Scientist: The starting design is a 69-residue minibinder against a Clostridium 7-carboxy-7-deazaguanine synthase.

Target: MPQRTYIKEIFKSIQGEAEYVGYEQIFVRFIGCNIKCNYCDTDIDRCEEVTVYKNWDSKDYKTLRNPLDSAGLIKIIKELDAEERVHSISLTGGEPLINIDFLKEFLPEFKKVCSTKVFLETNGILHEELHSIAKYVDIVSMDLKLASYLRNRENFIPQHSEFLNECIENNIATYVKIVLDDNFSLEELNNYLDVVEPYKHKVNVYIQPMMDGDKMLISSQKLKLAFDCCREININVRIIPQIHKMLCLN

Starting binder: HGRNDEERERLQRQMERVAEEMQRAIEEGGDDEQFQRLMKRFAKLFKKYFKLREEDDDDEARRRRRRRN

Co-folded model of the target and the binder:
Amino acid sequence: MPQRTYIKEIFKSIQGEAEYVGYEQIFVRFIGCNIKCNYCDTDIDRCEEVTVYKNWDSKDYKTLRNPLDSAGLIKIIKELDAEERVHSISLTGGEPLINIDFLKEFLPEFKKVCSTKVFLETNGILHEELHSIAKYVDIVSMDLKLASYLRNRENFIPQHSEFLNECIENNIATYVKIVLDDNFSLEELNNYLDVVEPYKHKVNVYIQPMMDGDKMLISSQKLKLAFDCCREININVRIIPQIHKMLCLN
Amino acid sequence: HGRNDEERERLQRQMERVAEEMQRAIEEGGDDEQFQRLMKRFAKLFKKYFKLREEDDDDEARRRRRRRN
């Protein structure tokens, strides 16, 4: 039987975060997540319908029945980008990797019919799932999820370490994102940066200011402290805020 | 190629320059107001880039409809 999965929305847009900000992508937002973050604002509840946005803002859309199979998703992607002009498709959502059975079927079929790159936005925990599809993934945007920002305060450092190692061993272009507000602990941040330190020559770190609408929840002084932590161990650190939240875009 | 390719490339380069300014502002100990102004400038450029891409998509959709008819 064809694998099927629940998808919240599909849309062509411009990446508003981190290393690939400004790049055109088709976003495929999966439903479901394996963790609960204090700052997550994504509605991950199942929907009977997929919303497909035809243009860059949310005014022009259509709906299709959930769940989708691989052929259905590929058809939608080709309709949104018939001339293959986008840089990549972005697999995002809550956590795309919880849909691994679908991805294991979808990604080989997608690669047969499109040359478009595969971009994975992930919380960087499900390393075994990544392993099973690593050869189809061109780019990984990996979060480091500080325990103090999780509702159950679970420590995922070991999983993050395994995940990043998997990315590097498979030569996947990889960068790391860390979302911070004014209350982060320097000691905790340093413990998570130790995950990146062995790969600092291959991986950039992006500090993302936590946002409430267009309001930053972190001061420039605290941002500088986070930068200094990275600089102390020679991690290449950058900052680009979540622009889509500032503009109220998808 | 859409009709706005050259202007889109120019806007992308402007966004990259503003991102570099934001980085320097943090590294040099800039204040919150300075950083917020740079972020607003970046967001404004991003919005212009968005609008240009939307125009190209509309033009492409019209061309596809004419071919099918």

How does it sit?

Colleague: The binder's first helix lays Ile26 against the target's Leu223, Phe227 and Ile239. Its second helix sets Met39 against the target's Met216 and Pro241, and Phe46 against Ile14, Val21 and Ile243, then runs past the target's Trp56. All structures and binding outcomes here are predictions, with no experiments behind them.

Scientist: How would you classify lysine in place of the binder's Arg53?

Colleague: Neutral, by prediction. Lysine keeps the salt bridge to the target's Glu24 and no longer crowds its like-charged Arg85, but binder Asp57 loses a salt bridge. The starting design remains the incumbent, our best so far.

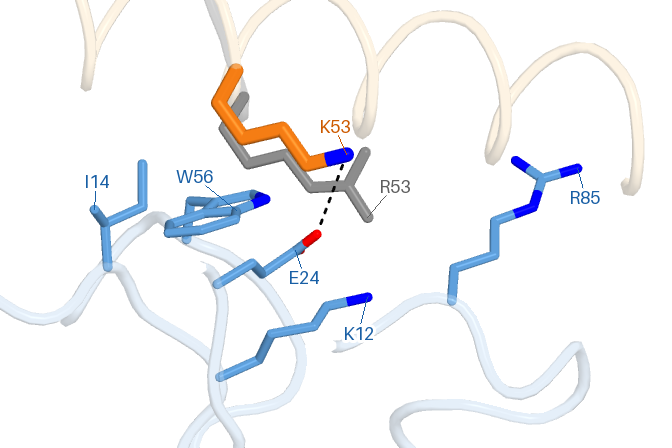
Lysine (orange) in place of Arg53 (gray), with the target's Glu24, Trp56 and Arg85 in blue. Dashes in these pictures mark polar contacts in a single prediction; the text goes by what most predictions agree on, which may be fewer bonds.

Scientist: Is tryptophan in place of Gln23 likely to harm binding?

Colleague: Yes, severely. Glutamine hydrogen-bonds to the backbone of the target's Val237. The variant cannot be placed reliably, so the cause is unclear, and it is dropped.

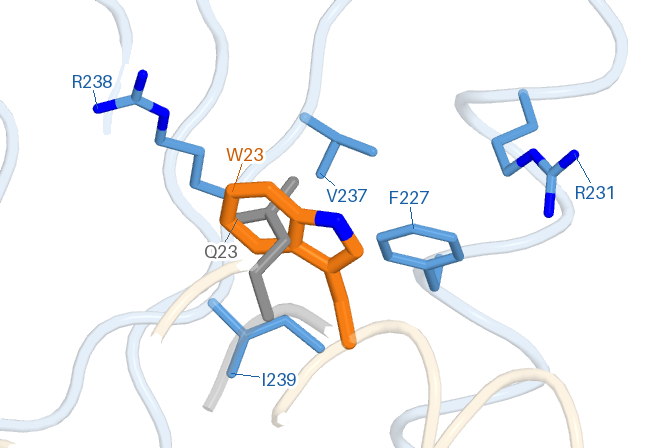
Tryptophan in place of Gln23, near the target's Phe227, Val237 and Arg238.

Scientist: Does tryptophan in place of Arg53 make a weaker binder?

Colleague: No, a stronger one is predicted. The salt bridge to the target's Glu24 becomes a hydrogen bond, and the ring keeps Trp56 while reaching Lys12, Ser13 and Ile14. Since lysine also eased the repulsion without benefit, broader packing probably explains the gain. This becomes the incumbent.

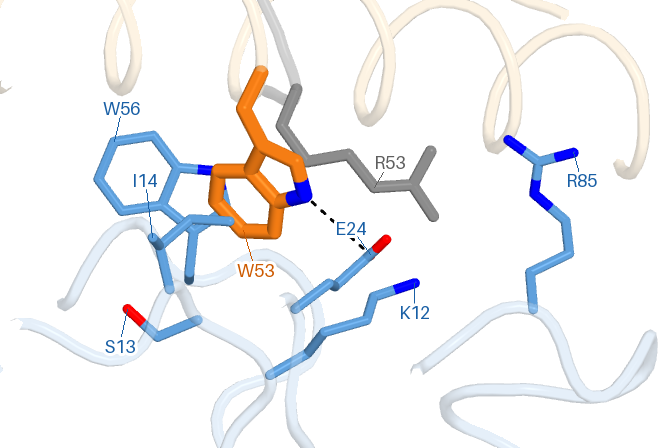
Tryptophan in place of Arg53, among the target's Lys12, Ile14, Glu24 and Trp56.

Scientist: Which way does binding move with tryptophan in place of Met22 and arginine in place of Ala43?

Colleague: Downward, as modelled. Tryptophan adds contact with the target's Met216 and arginine pairs with its Asp214, but binder Asp32 loses contacts with the target's Ser219 and Ser220. The added bulk may shift the helices, though neither substitution can be singled out.

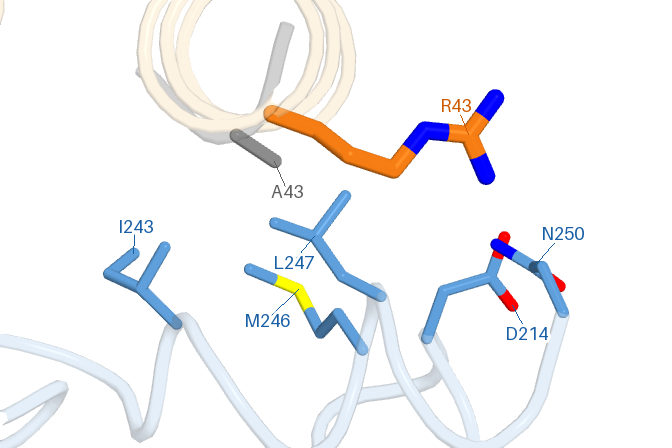
Arginine in place of Ala43, near the target's Asp214, Met246 and Leu247.

Scientist: What is the effect of leucine in place of Phe50 with methionine in place of Glu54?

Colleague: Neutral in the prediction, so neither is kept. Leucine loses the target's Leu249 but still covers Ile14 and Trp56, while methionine meets Trp56 as glutamate did.

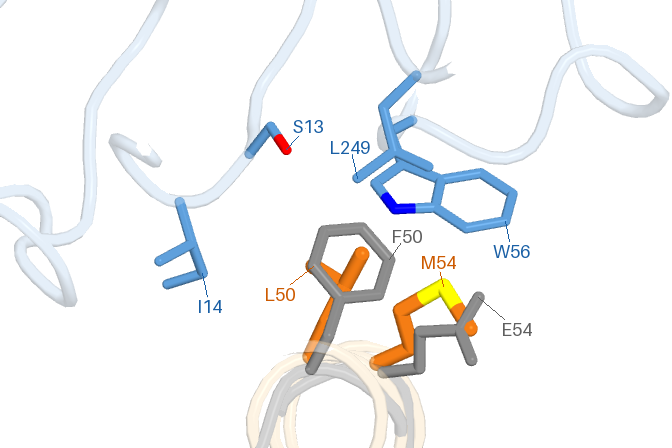
Leucine and methionine in place of Phe50 and Glu54, near the target's Ile14 and Trp56.

Scientist: Are arginine in place of Glu27 and aspartate in place of Phe46 likely to hurt?

Colleague: Yes, badly. Arginine rests against the target's Phe227, while aspartate keeps only Ile243 from phenylalanine's broad, largely hydrophobic site. Putting a charge there is the likelier culprit, but the pair cannot prove it.

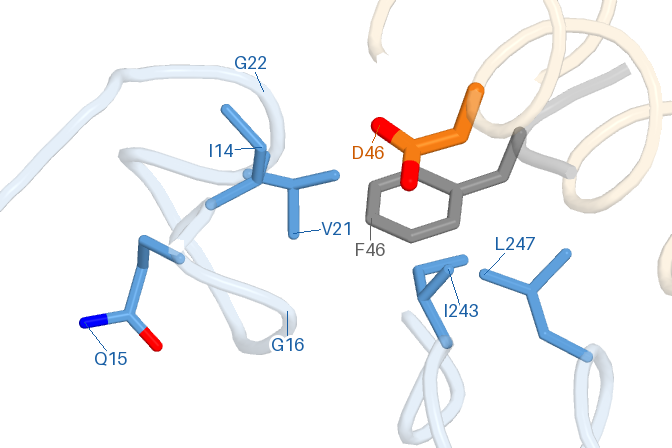
Aspartate in place of Phe46, with the target's Ile14, Val21, Ile243 and Leu247.

Scientist: Do phenylalanine in place of Ile26 and valine in place of Ala61 weaken binding?

Colleague: Yes, it is predicted to be weaker. Position 61 has no lasting contact either way. The ring keeps isoleucine's partners, but binder Met22 and Asp32 lose contacts, perhaps displaced by its bulk.

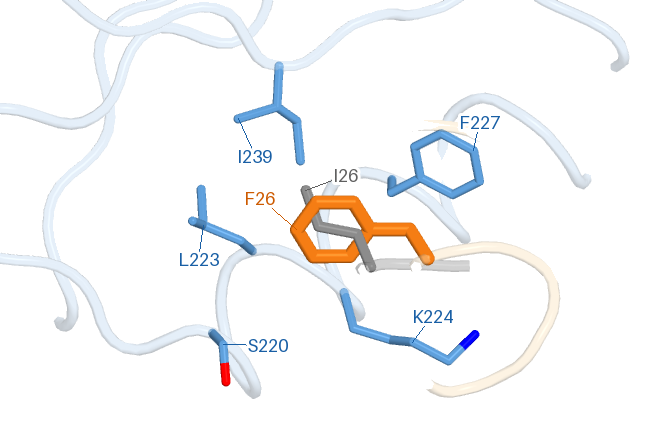
Phenylalanine in place of Ile26, against the target's Leu223, Phe227 and Ile239.

Scientist: Does arginine in place of Lys40 move binding either way?

Colleague: No shift is predicted. Neither side chain consistently reaches the target, and the Trp53 design stays the incumbent.

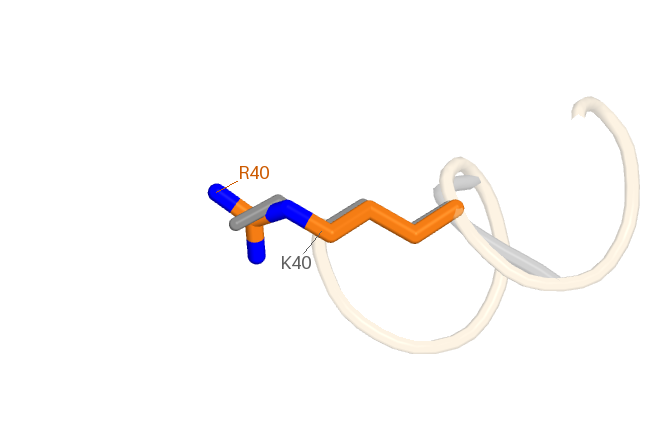
Arginine in place of Lys40, with no target residue close enough to show.

Scientist: How would you class asparagine in place of Gln36?

Colleague: As neutral in the model. Glutamine has no stable partner, and asparagine only grazes the target's Met216.

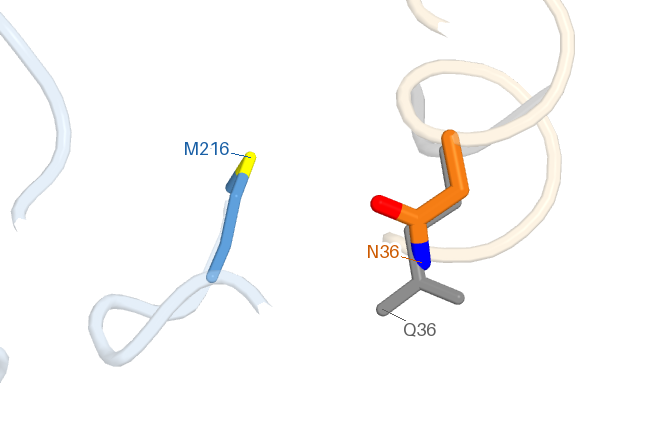
Asparagine in place of Gln36, near the target's Met216.

Scientist: Would tyrosine in place of Gln23 with asparagine in place of Phe42 be harmful?

Colleague: Yes, a large loss is expected. Tyrosine gives up the hydrogen bond to the target's Val237 backbone. Small, polar asparagine loses phenylalanine's contacts with Val21 and Ile240 and just brushes Ile243. Either could be responsible.

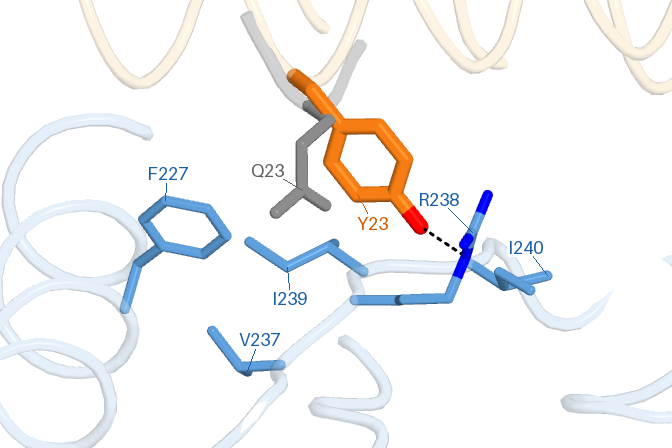
Tyrosine in place of Gln23, near the target's Phe227, Arg238 and Ile239.

Scientist: Is the binder weaker with glutamine in place of Ile26 and lysine in place of Glu27?

Colleague: Far weaker by prediction, with no dependable placement. Glutamine removes a hydrophobic anchor, and lysine brings positive charge toward the target's Lys224 and Arg231, but these are only plausible causes.

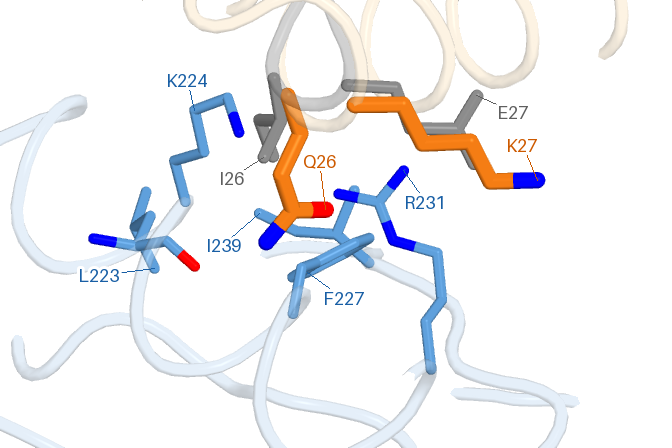
Glutamine and lysine in place of Ile26 and Glu27, overlaid on the earlier pose near the target's Leu223, Phe227 and Arg231.

Scientist: Where does binding go with tryptophan in place of Gln23 and asparagine in place of Glu60?

Colleague: It is predicted to hold level. Tryptophan trades the target's Val237 backbone hydrogen bond for one to Ile239, and asparagine removes a repulsion with its Glu83. Trp23 fared much worse in the starting design, so context appears to matter. The incumbent stands.

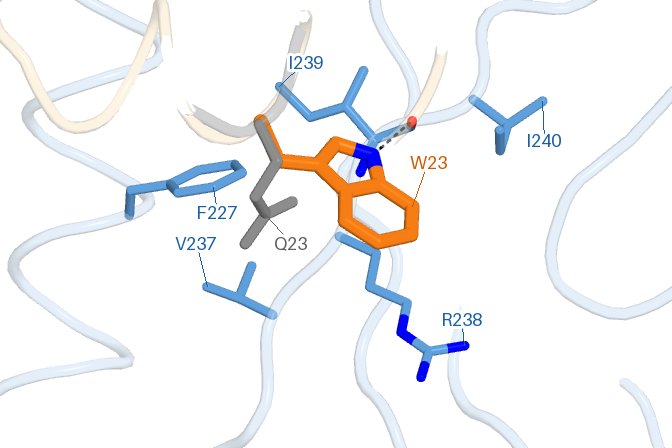
Tryptophan in place of Gln23, beside the target's Arg238 and Ile239.

Scientist: Is lysine in place of Arg67 enhancing, neutral or detrimental?

Colleague: Computed as neutral. The salt bridge to the target's Glu83 goes, but binder Arg64 takes it over.

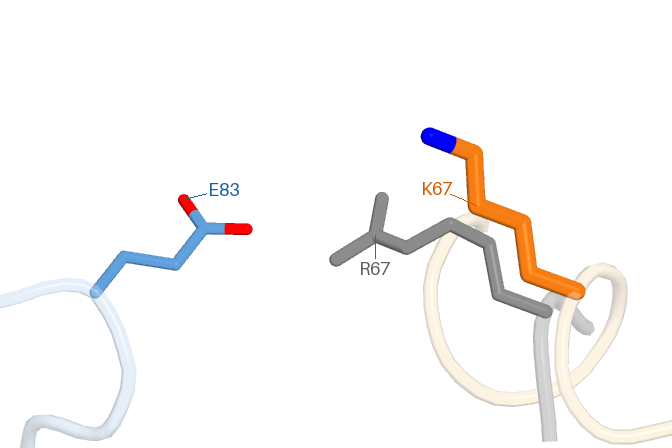
Lysine in place of Arg67, with the target's Glu83.

Scientist: Are alanine in place of Glu27 and arginine in place of Lys40 likely to do harm?

Colleague: No, they are likely beneficial, and both enter the new incumbent. Alanine nestles against the target's Phe227, which glutamate only skimmed. Binder Glu16 gains a salt bridge to the target's Arg238, and Gln23 moves its hydrogen bond to the Ile239 backbone. Arg40 alone was neutral and still has no partner, so alanine probably earns the credit, perhaps by letting the helix settle closer.

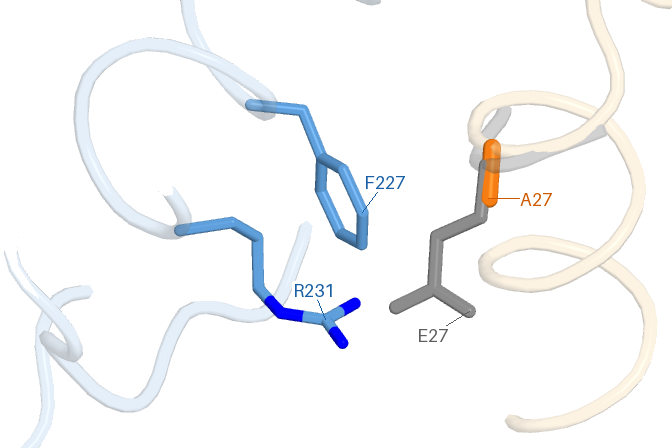
Alanine in place of Glu27, near the target's Phe227 and Arg231.

Scientist: Does arginine in place of Glu60 weaken binding?

Colleague: No, predicted binding is unchanged. Glutamate repels the target's Glu83 but pairs with Arg85, while arginine lies against Arg85, close to its like charge and that of Lys12. Neither charge seems ideal on this mixed surface.

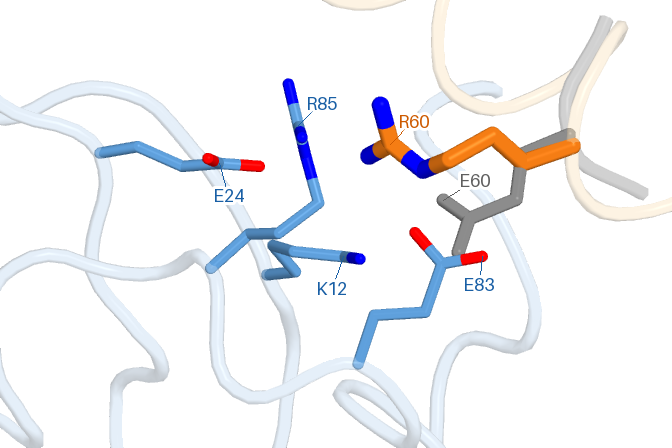
Arginine in place of Glu60, near the target's Lys12, Glu83 and Arg85.

Scientist: Which direction for alanine in place of Lys44 with leucine in place of Phe50?

Colleague: Neither, in the model. Position 44 stays clear of the target, and leucine again covers the target's Ile14 and Trp56, suggesting that position 50 needs no ring.

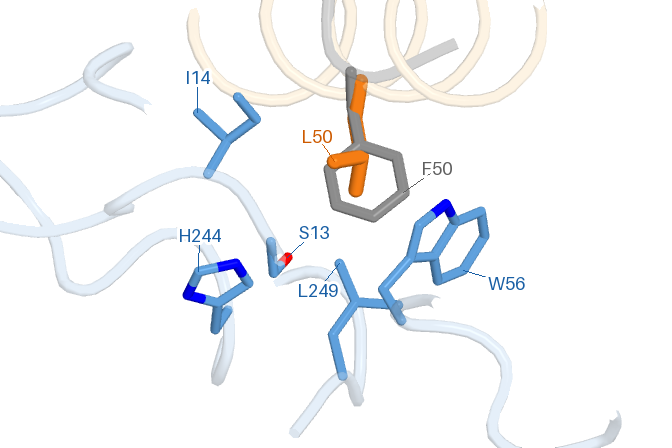
Leucine in place of Phe50, beside the target's Ile14 and Trp56.

Scientist: How do you classify tyrosine in place of Gln23 with arginine in place of Glu60?

Colleague: Strongly detrimental, by prediction. Arginine pairs with the target's Glu83 and was neutral alone, which implicates tyrosine. The hydrogen bond to the target's Ile239 backbone disappears, as does binder Glu16's salt bridge.

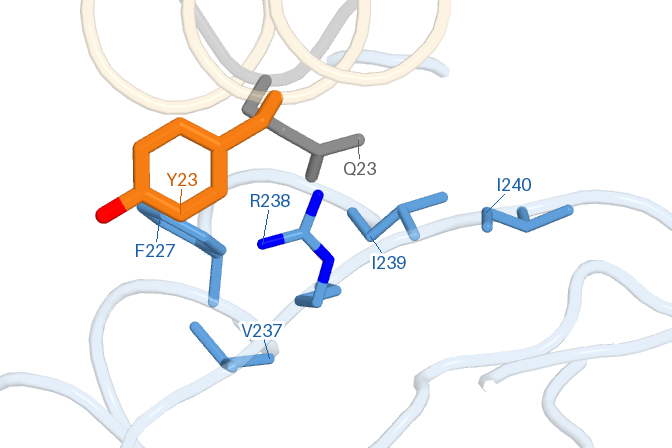
Tyrosine in place of Gln23, near the target's Phe227, Val237 and Ile239.

Scientist: Is leucine in place of Phe35 likely to be harmful?

Colleague: No, likely neutral, and it is not kept. Leucine retains the target's Met216 and exchanges Leu223 and Ile239 for Ser220. A new salt bridge from binder Arg40 to the target's Asp214 may compensate.

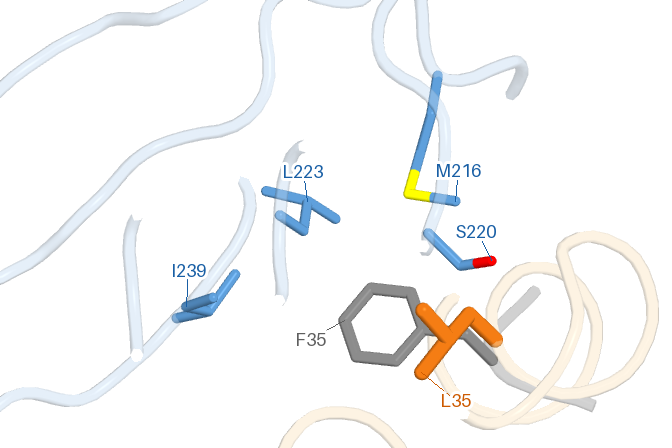
Leucine in place of Phe35, with the target's Met216, Ser220, Leu223 and Ile239.

Scientist: Which design comes out best?

Colleague: The one carrying Ala27, Arg40 and Trp53. It is predicted to bind far better than the start, with a confidently modelled interface.

Final binder: HGRNDEERERLQRQMERVAEEMQRAIAEGGDDEQFQRLMRRFAKLFKKYFKLWEEDDDDEARRRRRRRN

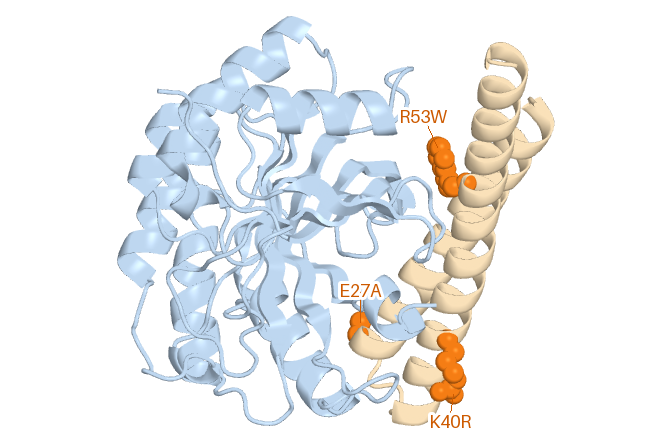
The final complex, with the target pale blue, the binder pale orange and the substituted side chains as orange spheres.

Scientist: So what does this target want from a binder?

Colleague: The predictions favor hydrophobic side chains at binder positions 26, 39, 42 and 46, with Asp32 hydrogen-bonding to the target's Ser220. They favor tryptophan at 53, spanning the target's Ile14, Glu24 and Trp56, and small, nonpolar alanine at 27 against its Phe227. Position 23 appears to need a hydrogen bond to the target's backbone, which glutamine supplies and tryptophan manages only in some contexts.

Leucine serves at 35 and 50, and the substitutions at 36, 40, 44, 60 and 67 seem to matter little. The predictions argue against tyrosine at 23. Less certainly, since these came in pairs, they also disfavor polar residues at 26, 42 and 46, positive charge at 27, and extra bulk at 22, 26 and 43.